# A minibinder against an ArsR family regulator

The binder covers a mostly helical surface of an ArsR family transcriptional regulator from Planctomycetia, along with neighboring loops and strands. The surface mixes leucines with charged and polar side chains.

Target: MTAAMSQPSEPSDVPGVDACASYLKALADPHRLQIIRALQQGAMSVSDIALLLELEIANASHHLRVLYHAQIVTTHKEGKFVYYDLNPAFLKSKAASSFDFGCCKFDLRNLE

Starting binder, 85 residues in three helices: SEDEELEREIERLRELVRKYRIKVVGYQMYRAAVRQGEEGLAAILLKYAGTEEEYRRYKAEHDRLESEYIAAKNRRRARRRAANQ

Co-folded model of the target and the binder:
Amino acid sequence: MTAAMSQPSEPSDVPGVDACASYLKALADPHRLQIIRALQQGAMSVSDIALLLELEIANASHHLRVLYHAQIVTTHKEGKFVYYDLNPAFLKSKAASSFDFGCCKFDLRNLE
Amino acid sequence: SEDEELEREIERLRELVRKYRIKVVGYQMYRAAVRQGEEGLAAILLKYAGTEEEYRRYKAEHDRLESEYIAAKNRRRARRRAANQ
């Protein structure tokens, strides 16, 4: 059904332009890019990310919510914690630094 | 009970995986920050600096514990499915 890495099936509108802008806006912040680099190593809770990056909990939570609403990350519960993880729909692997949104591709070249 | 022991083991493994994951991620990001000349970020991450040998040990332990954690969660899932039959 869907083309491999080129583009999703085109339904009845132009999904790439508005969606693509939304993804890029979500990535346009130094803290959010560092959160992405952290999550490439595995799912982390808000408190883990805040500890790692020396952010206030509220600030880390805000950044994760922005990424979540743009669908760049997903969540799951384990015990009392909510863990955030990179959305596999946009990645070839968790270690990959390149996001394929279908309409556009964003590459974080300086990841390991 | 076996169910209680499994839940305690899952919680133990979860905490260990979290502990090692932060060390592993911190080291990797520290190395990248230094390489890229990001002095502010490198200073924040300095507490995760260490030898490459220490990092390799932490990474190996993290990967082992994560495997055990996933396996324990899979056992819990299977037991819950069996209980629902």

All structures and binding effects here are computed, and none is measured. Each candidate is built on and compared with the incumbent, the best design so far.

## The first helix and its neighbors

Candidate 1 changes I to V at position 22 and M to I at position 29. There is reason to expect much weaker binding. In the starting binder's first helix, I22 rests against target D48, and M29 against target Q34 and A38. The variant has no reliable placement, and the two effects cannot be separated.

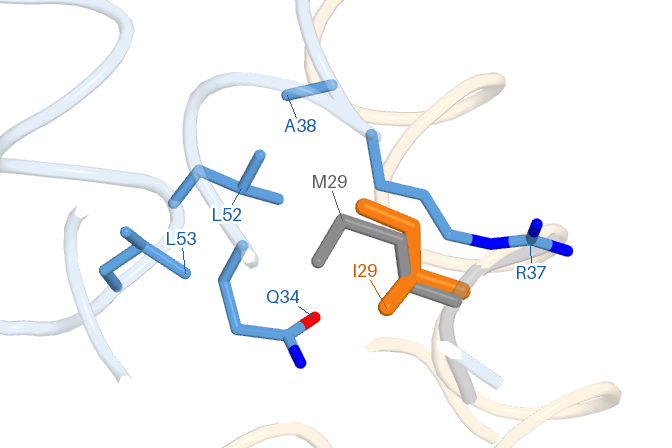
M to I at position 29 near target Q34, R37 and A38, with the old side chain gray, the new orange and target residues blue. Dashes in these pictures mark polar contacts in a single prediction; the text goes by what most predictions agree on, which may be fewer bonds.

Candidate 2, with I to Y at position 22 and L to I at position 41, looks like a far worse binder in the prediction. Binder L41, in the second helix, ordinarily meets target Q34. A bulky ring or altered branching could spoil the fit, but no dependable complex emerges to show it.

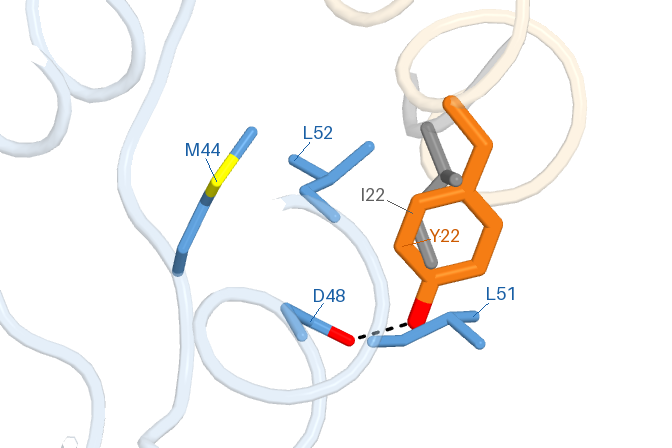
I to Y at position 22, near target D48, L51 and L52.

Candidate 3 changes R to H at position 14, M to E at 29 and E to Y at loop position 38. For this binder, the combination is predicted to hinder binding severely. It removes the arginine that pairs with target E78 and puts a charge where methionine meets target A38. The binding arrangement is unresolved.

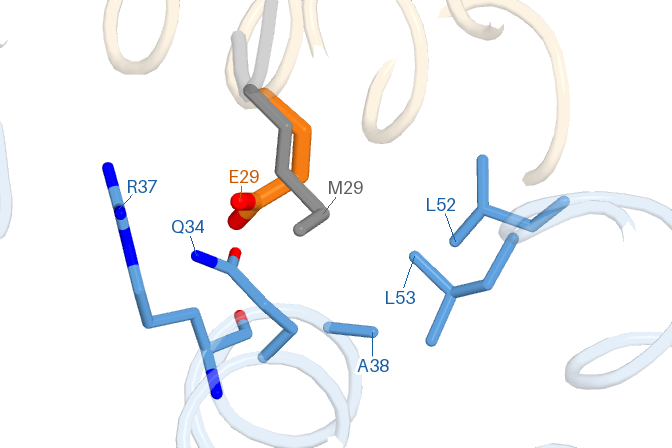
M to E at position 29, overlaid on the earlier pose, near target Q34, R37 and A38.

Candidate 4 makes only M to I at position 29. Its predicted affinity falls far below the incumbent's. Isoleucine keeps target A38 but loses Q34, and binder R14 loses its salt bridge to target E78. The position seems to need methionine's flexible reach. The starting design remains the incumbent.

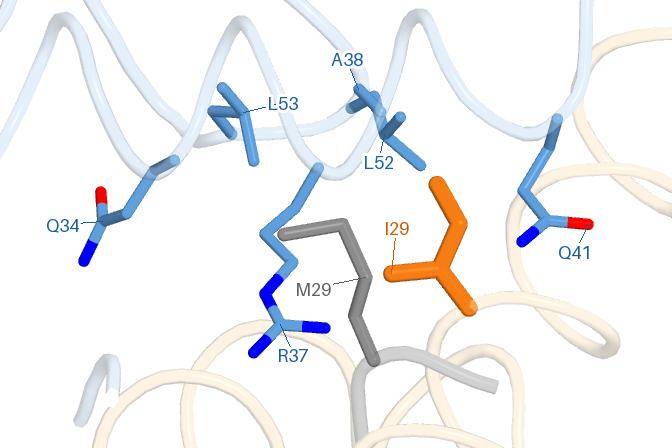
M to I at position 29, near target Q34, A38 and L53.

Carrying Q to I at position 28, candidate 5 is probably a stronger binder. This first-helix residue gives up a hydrogen bond to target Q41 but still lies against it, while binder E38 gains a salt bridge to target R37. Nonpolar contact may be worth more here than a hydrogen bond that water can also supply. This becomes the incumbent.

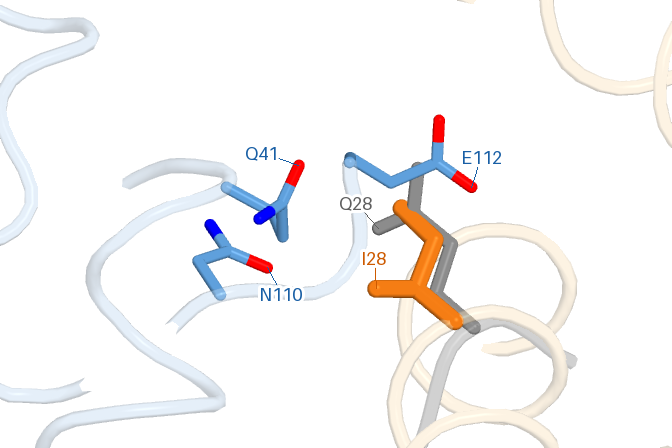
Q to I at position 28, near target Q41, N110 and E112.

Candidate 6 changes R to K at position 18, V to S at 25 and A to P at 32. Binding is expected to be much weaker, and no convincing pose forms. In the incumbent, V25 nestles among target A38, Q41, M44 and L52. Serine would make that contact polar, though proline disrupting the first helix is also a plausible cause.

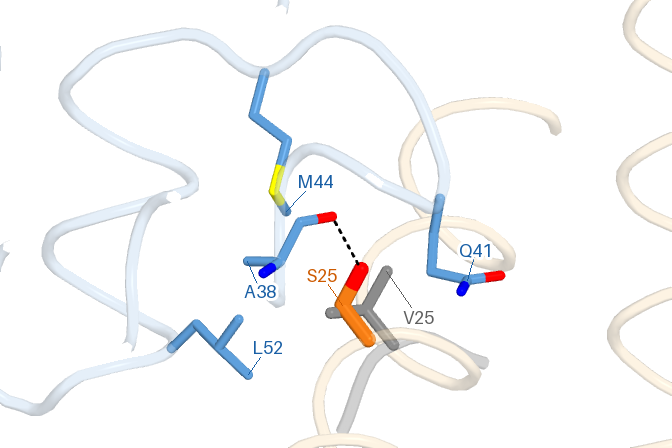
V to S at position 25, near target A38, Q41, M44 and L52.

Candidate 7, with I to Q at position 28, A to S at 32 and L to A at 46, looks like a worse binder in the model. Glutamine restores the hydrogen bond to target Q41, position 32 loses target L111, and position 46 stays off the interface. The result agrees with the earlier preference for I28, which is kept.

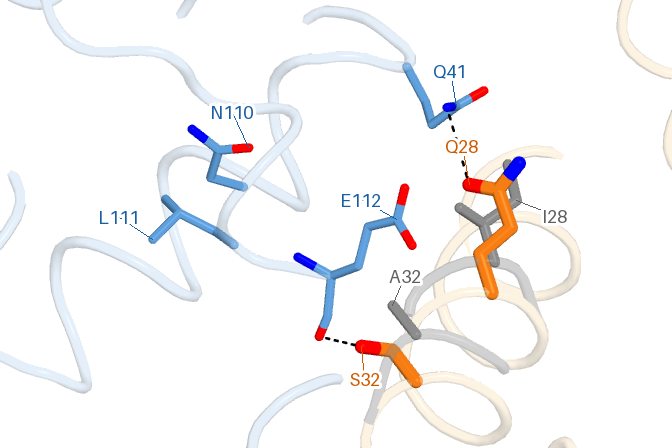
I to Q at position 28 and A to S at 32, near target Q41, N110 and L111.

## The second helix and target residues 51 to 54

Candidate 8 changes K to D at position 47, which is predicted to hinder binding greatly. The lysine forms a salt bridge with target E54, and the variant finds no trustworthy pose. Placing one carboxylate opposite another likely turns attraction into repulsion.

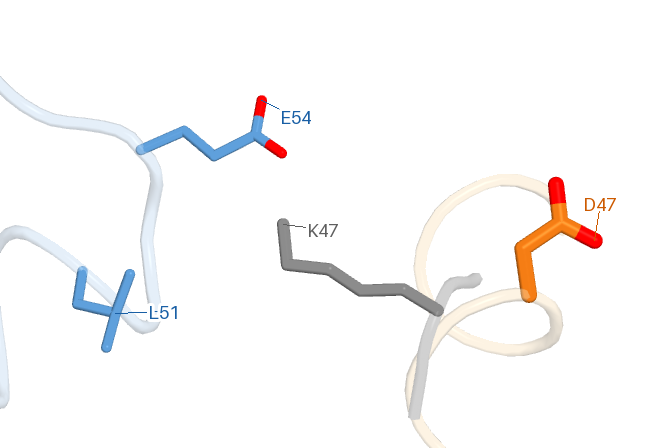
K to D at position 47, overlaid on the earlier pose, near target L51 and E54.

Candidate 9 changes Y to L at position 48, and predicted affinity declines. Both side chains touch target L52, and contacts elsewhere are both gained and lost. The broad ring may cover that leucine better, though the contacts do not settle this. Y48 stays.

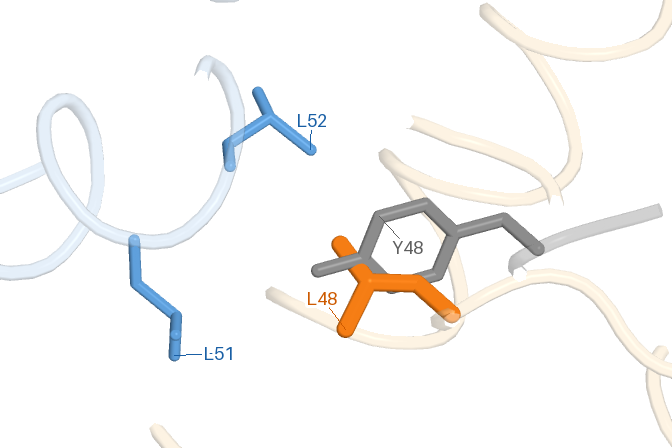
Y to L at position 48, near target L51 and L52.

Carrying Q to N at position 36 and I to W at 44, candidate 10 is probably a stronger binder. Position 36 loses its hydrogen bond to target R37. Tryptophan keeps contact with target E54 and trades packing on L53 for a hydrogen bond to the L51 backbone, which its ring NH can donate. Neither substitution is tested alone, and both enter the incumbent.

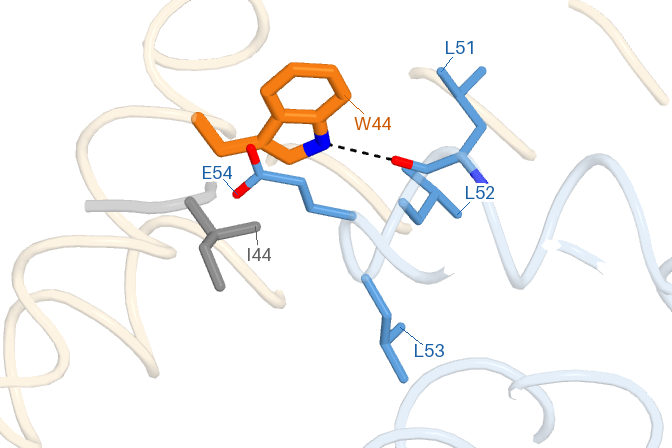
I to W at position 44, near target L51, L53 and E54.

## Contacts across the binding face

Candidate 11 changes R to Y at position 18, M to Q at 29 and W to V at 44. There is reason to expect far weaker binding. The binder shifts: position 18 leaves its salt bridge with target D48 for Q41 and L52, Q29 moves to target L51, and V44 to target I57. Losing methionine may contribute, as candidate 4 suggests.

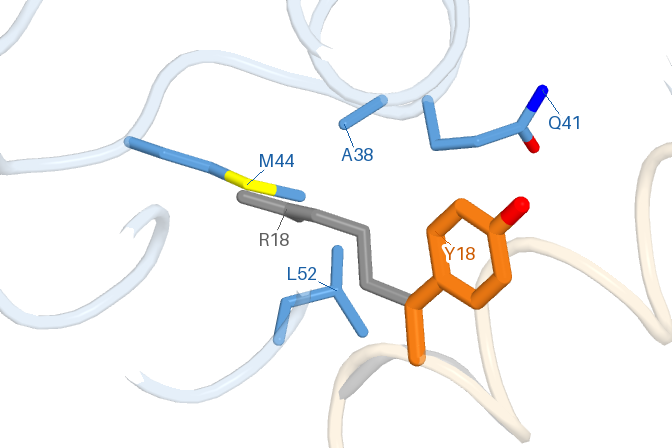
R to Y at position 18, with the old binder overlaid on the new pose, near target Q41 and L52.

Candidate 12, with R to F at position 21 and E to A at third-helix position 66, looks like a worse binder by prediction. Phenylalanine still touches target G42 and M44 but cannot replace arginine's hydrogen bonds to the backbone of target Q41 and A43. Since binder E66 only grazes the target, those bonds are the likelier explanation.

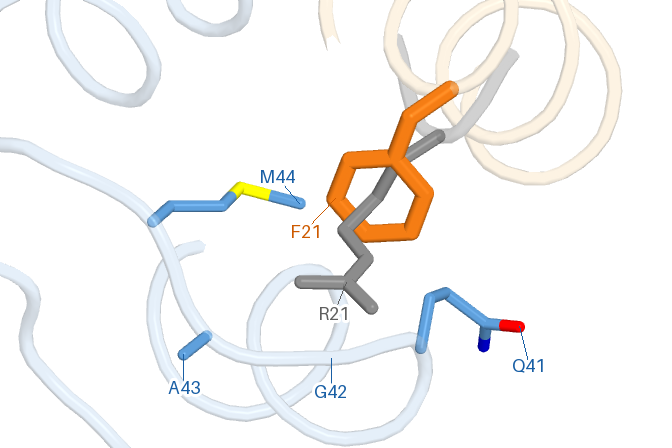
R to F at position 21, near target Q41, G42, A43 and M44.

Candidate 13 changes R to Q at position 18 and I to K at 28, together predicted to hinder binding. Q18 hydrogen-bonds to target S47 and D48, while K28 keeps target Q41 but loses R37. The pose moves, and binder R21 abandons the target A43 backbone to pair with D48. The new polar contacts apparently do not compensate.

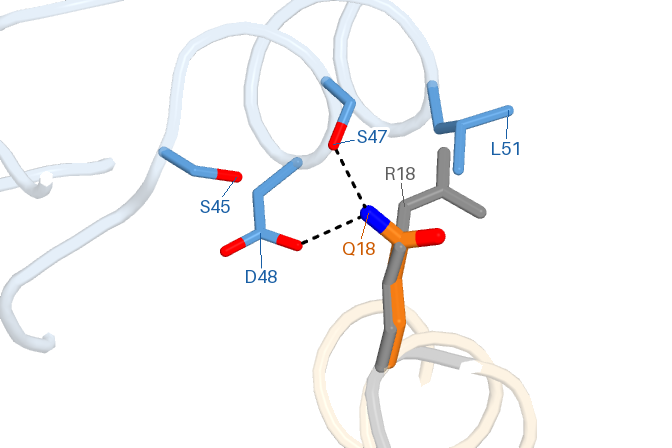
R to Q at position 18, with the old binder overlaid on the new pose, near target S47, D48 and L51.

Candidate 14 changes R to A at position 35, W to T at 44 and Y to F at 69. Computed affinity drops below the incumbent's. Position 35 exchanges target E112 for L111, T44 loses the bond to the target L51 backbone, and F69, in the third helix, lacks the hydroxyl that bonded to target E78. Any of these could matter, and candidate 10 stands.

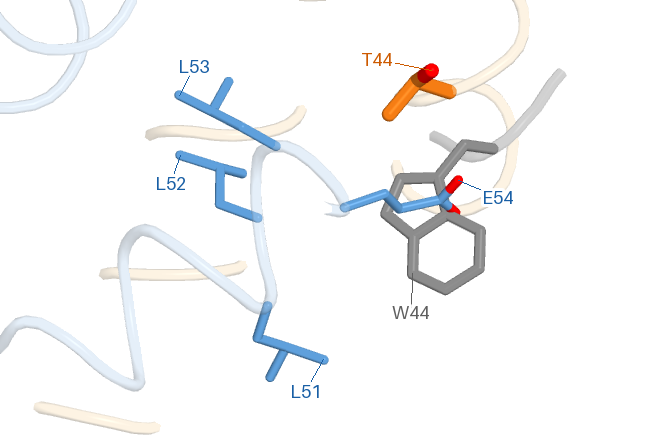
W to T at position 44, near target L51, L53 and E54.

Carrying R to Y at position 18, A to S at 32 and W to I at 44, candidate 15 is probably a stronger binder. Y18 trades the salt bridge with target D48 for packing against target Y83. The S32 side chain can hydrogen-bond, and the residue now links to target R37 and the N110 backbone. I44 again meets target L53 and E54, and binder K47 regains its salt bridge. Y18 and S32 each appeared in an earlier losing candidate, so their value may depend on their partners. All three carry forward.

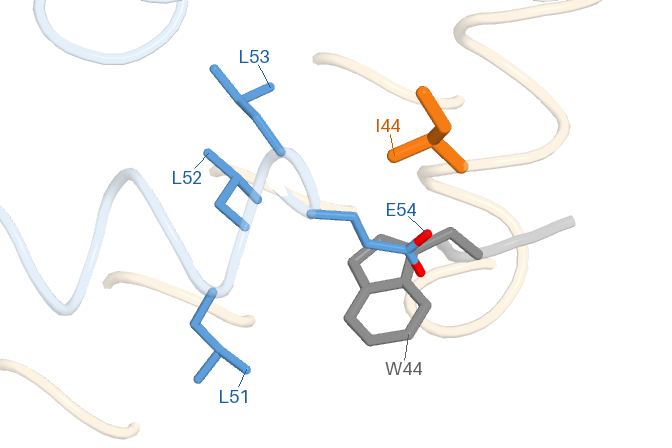
W to I at position 44, near target L51, L53 and E54.

Candidate 16 changes Y to F at position 18, V to H at 25 and G to A at 26. Much weaker binding is expected, with no credible pose. Histidine may crowd valine's site among target A38, Q41 and M44, and alanine adds bulk near target L52, but the cause is not isolated.

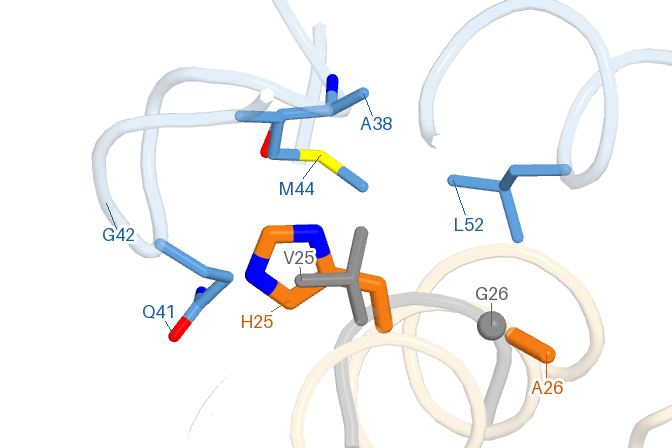
V to H at position 25 and G to A at 26, near target A38, Q41, M44 and L52.

## The interface as a whole

Candidate 15 is the best design overall, with a confidently modelled interface and far better predicted binding than the start. It differs from the start by Y18, I28, S32 and N36.

Final binder: SEDEELEREIERLRELVYKYRIKVVGYIMYRSAVRNGEEGLAAILLKYAGTEEEYRRYKAEHDRLESEYIAAKNRRRARRRAANQ

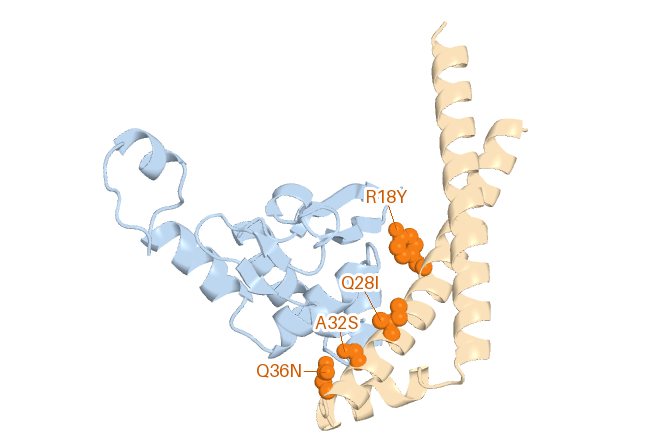
The final complex, with the target pale blue, the binder pale orange and side chains that differ from the start as orange spheres.

The single substitutions give the clearest guidance. The predictions favor nonpolar isoleucine at binder position 28 against target Q41, flexible methionine at 29 over target A38, lysine at 47 opposite target E54, and an aromatic ring at 48 on target L52.

Evidence from combinations is less certain. It favors a compact hydrophobic V25, arginine at 21 for the target's loop backbone, and isoleucine or tryptophan at 44 near target E54. In the final pose, tyrosine at 18 suits target Y83, and serine at 32 suits target R37 and N110.

The predictions argue against shortening M29 to a branched side chain or placing an acid at 47 and, more tentatively, against polar residues at 25 or proline within the first helix.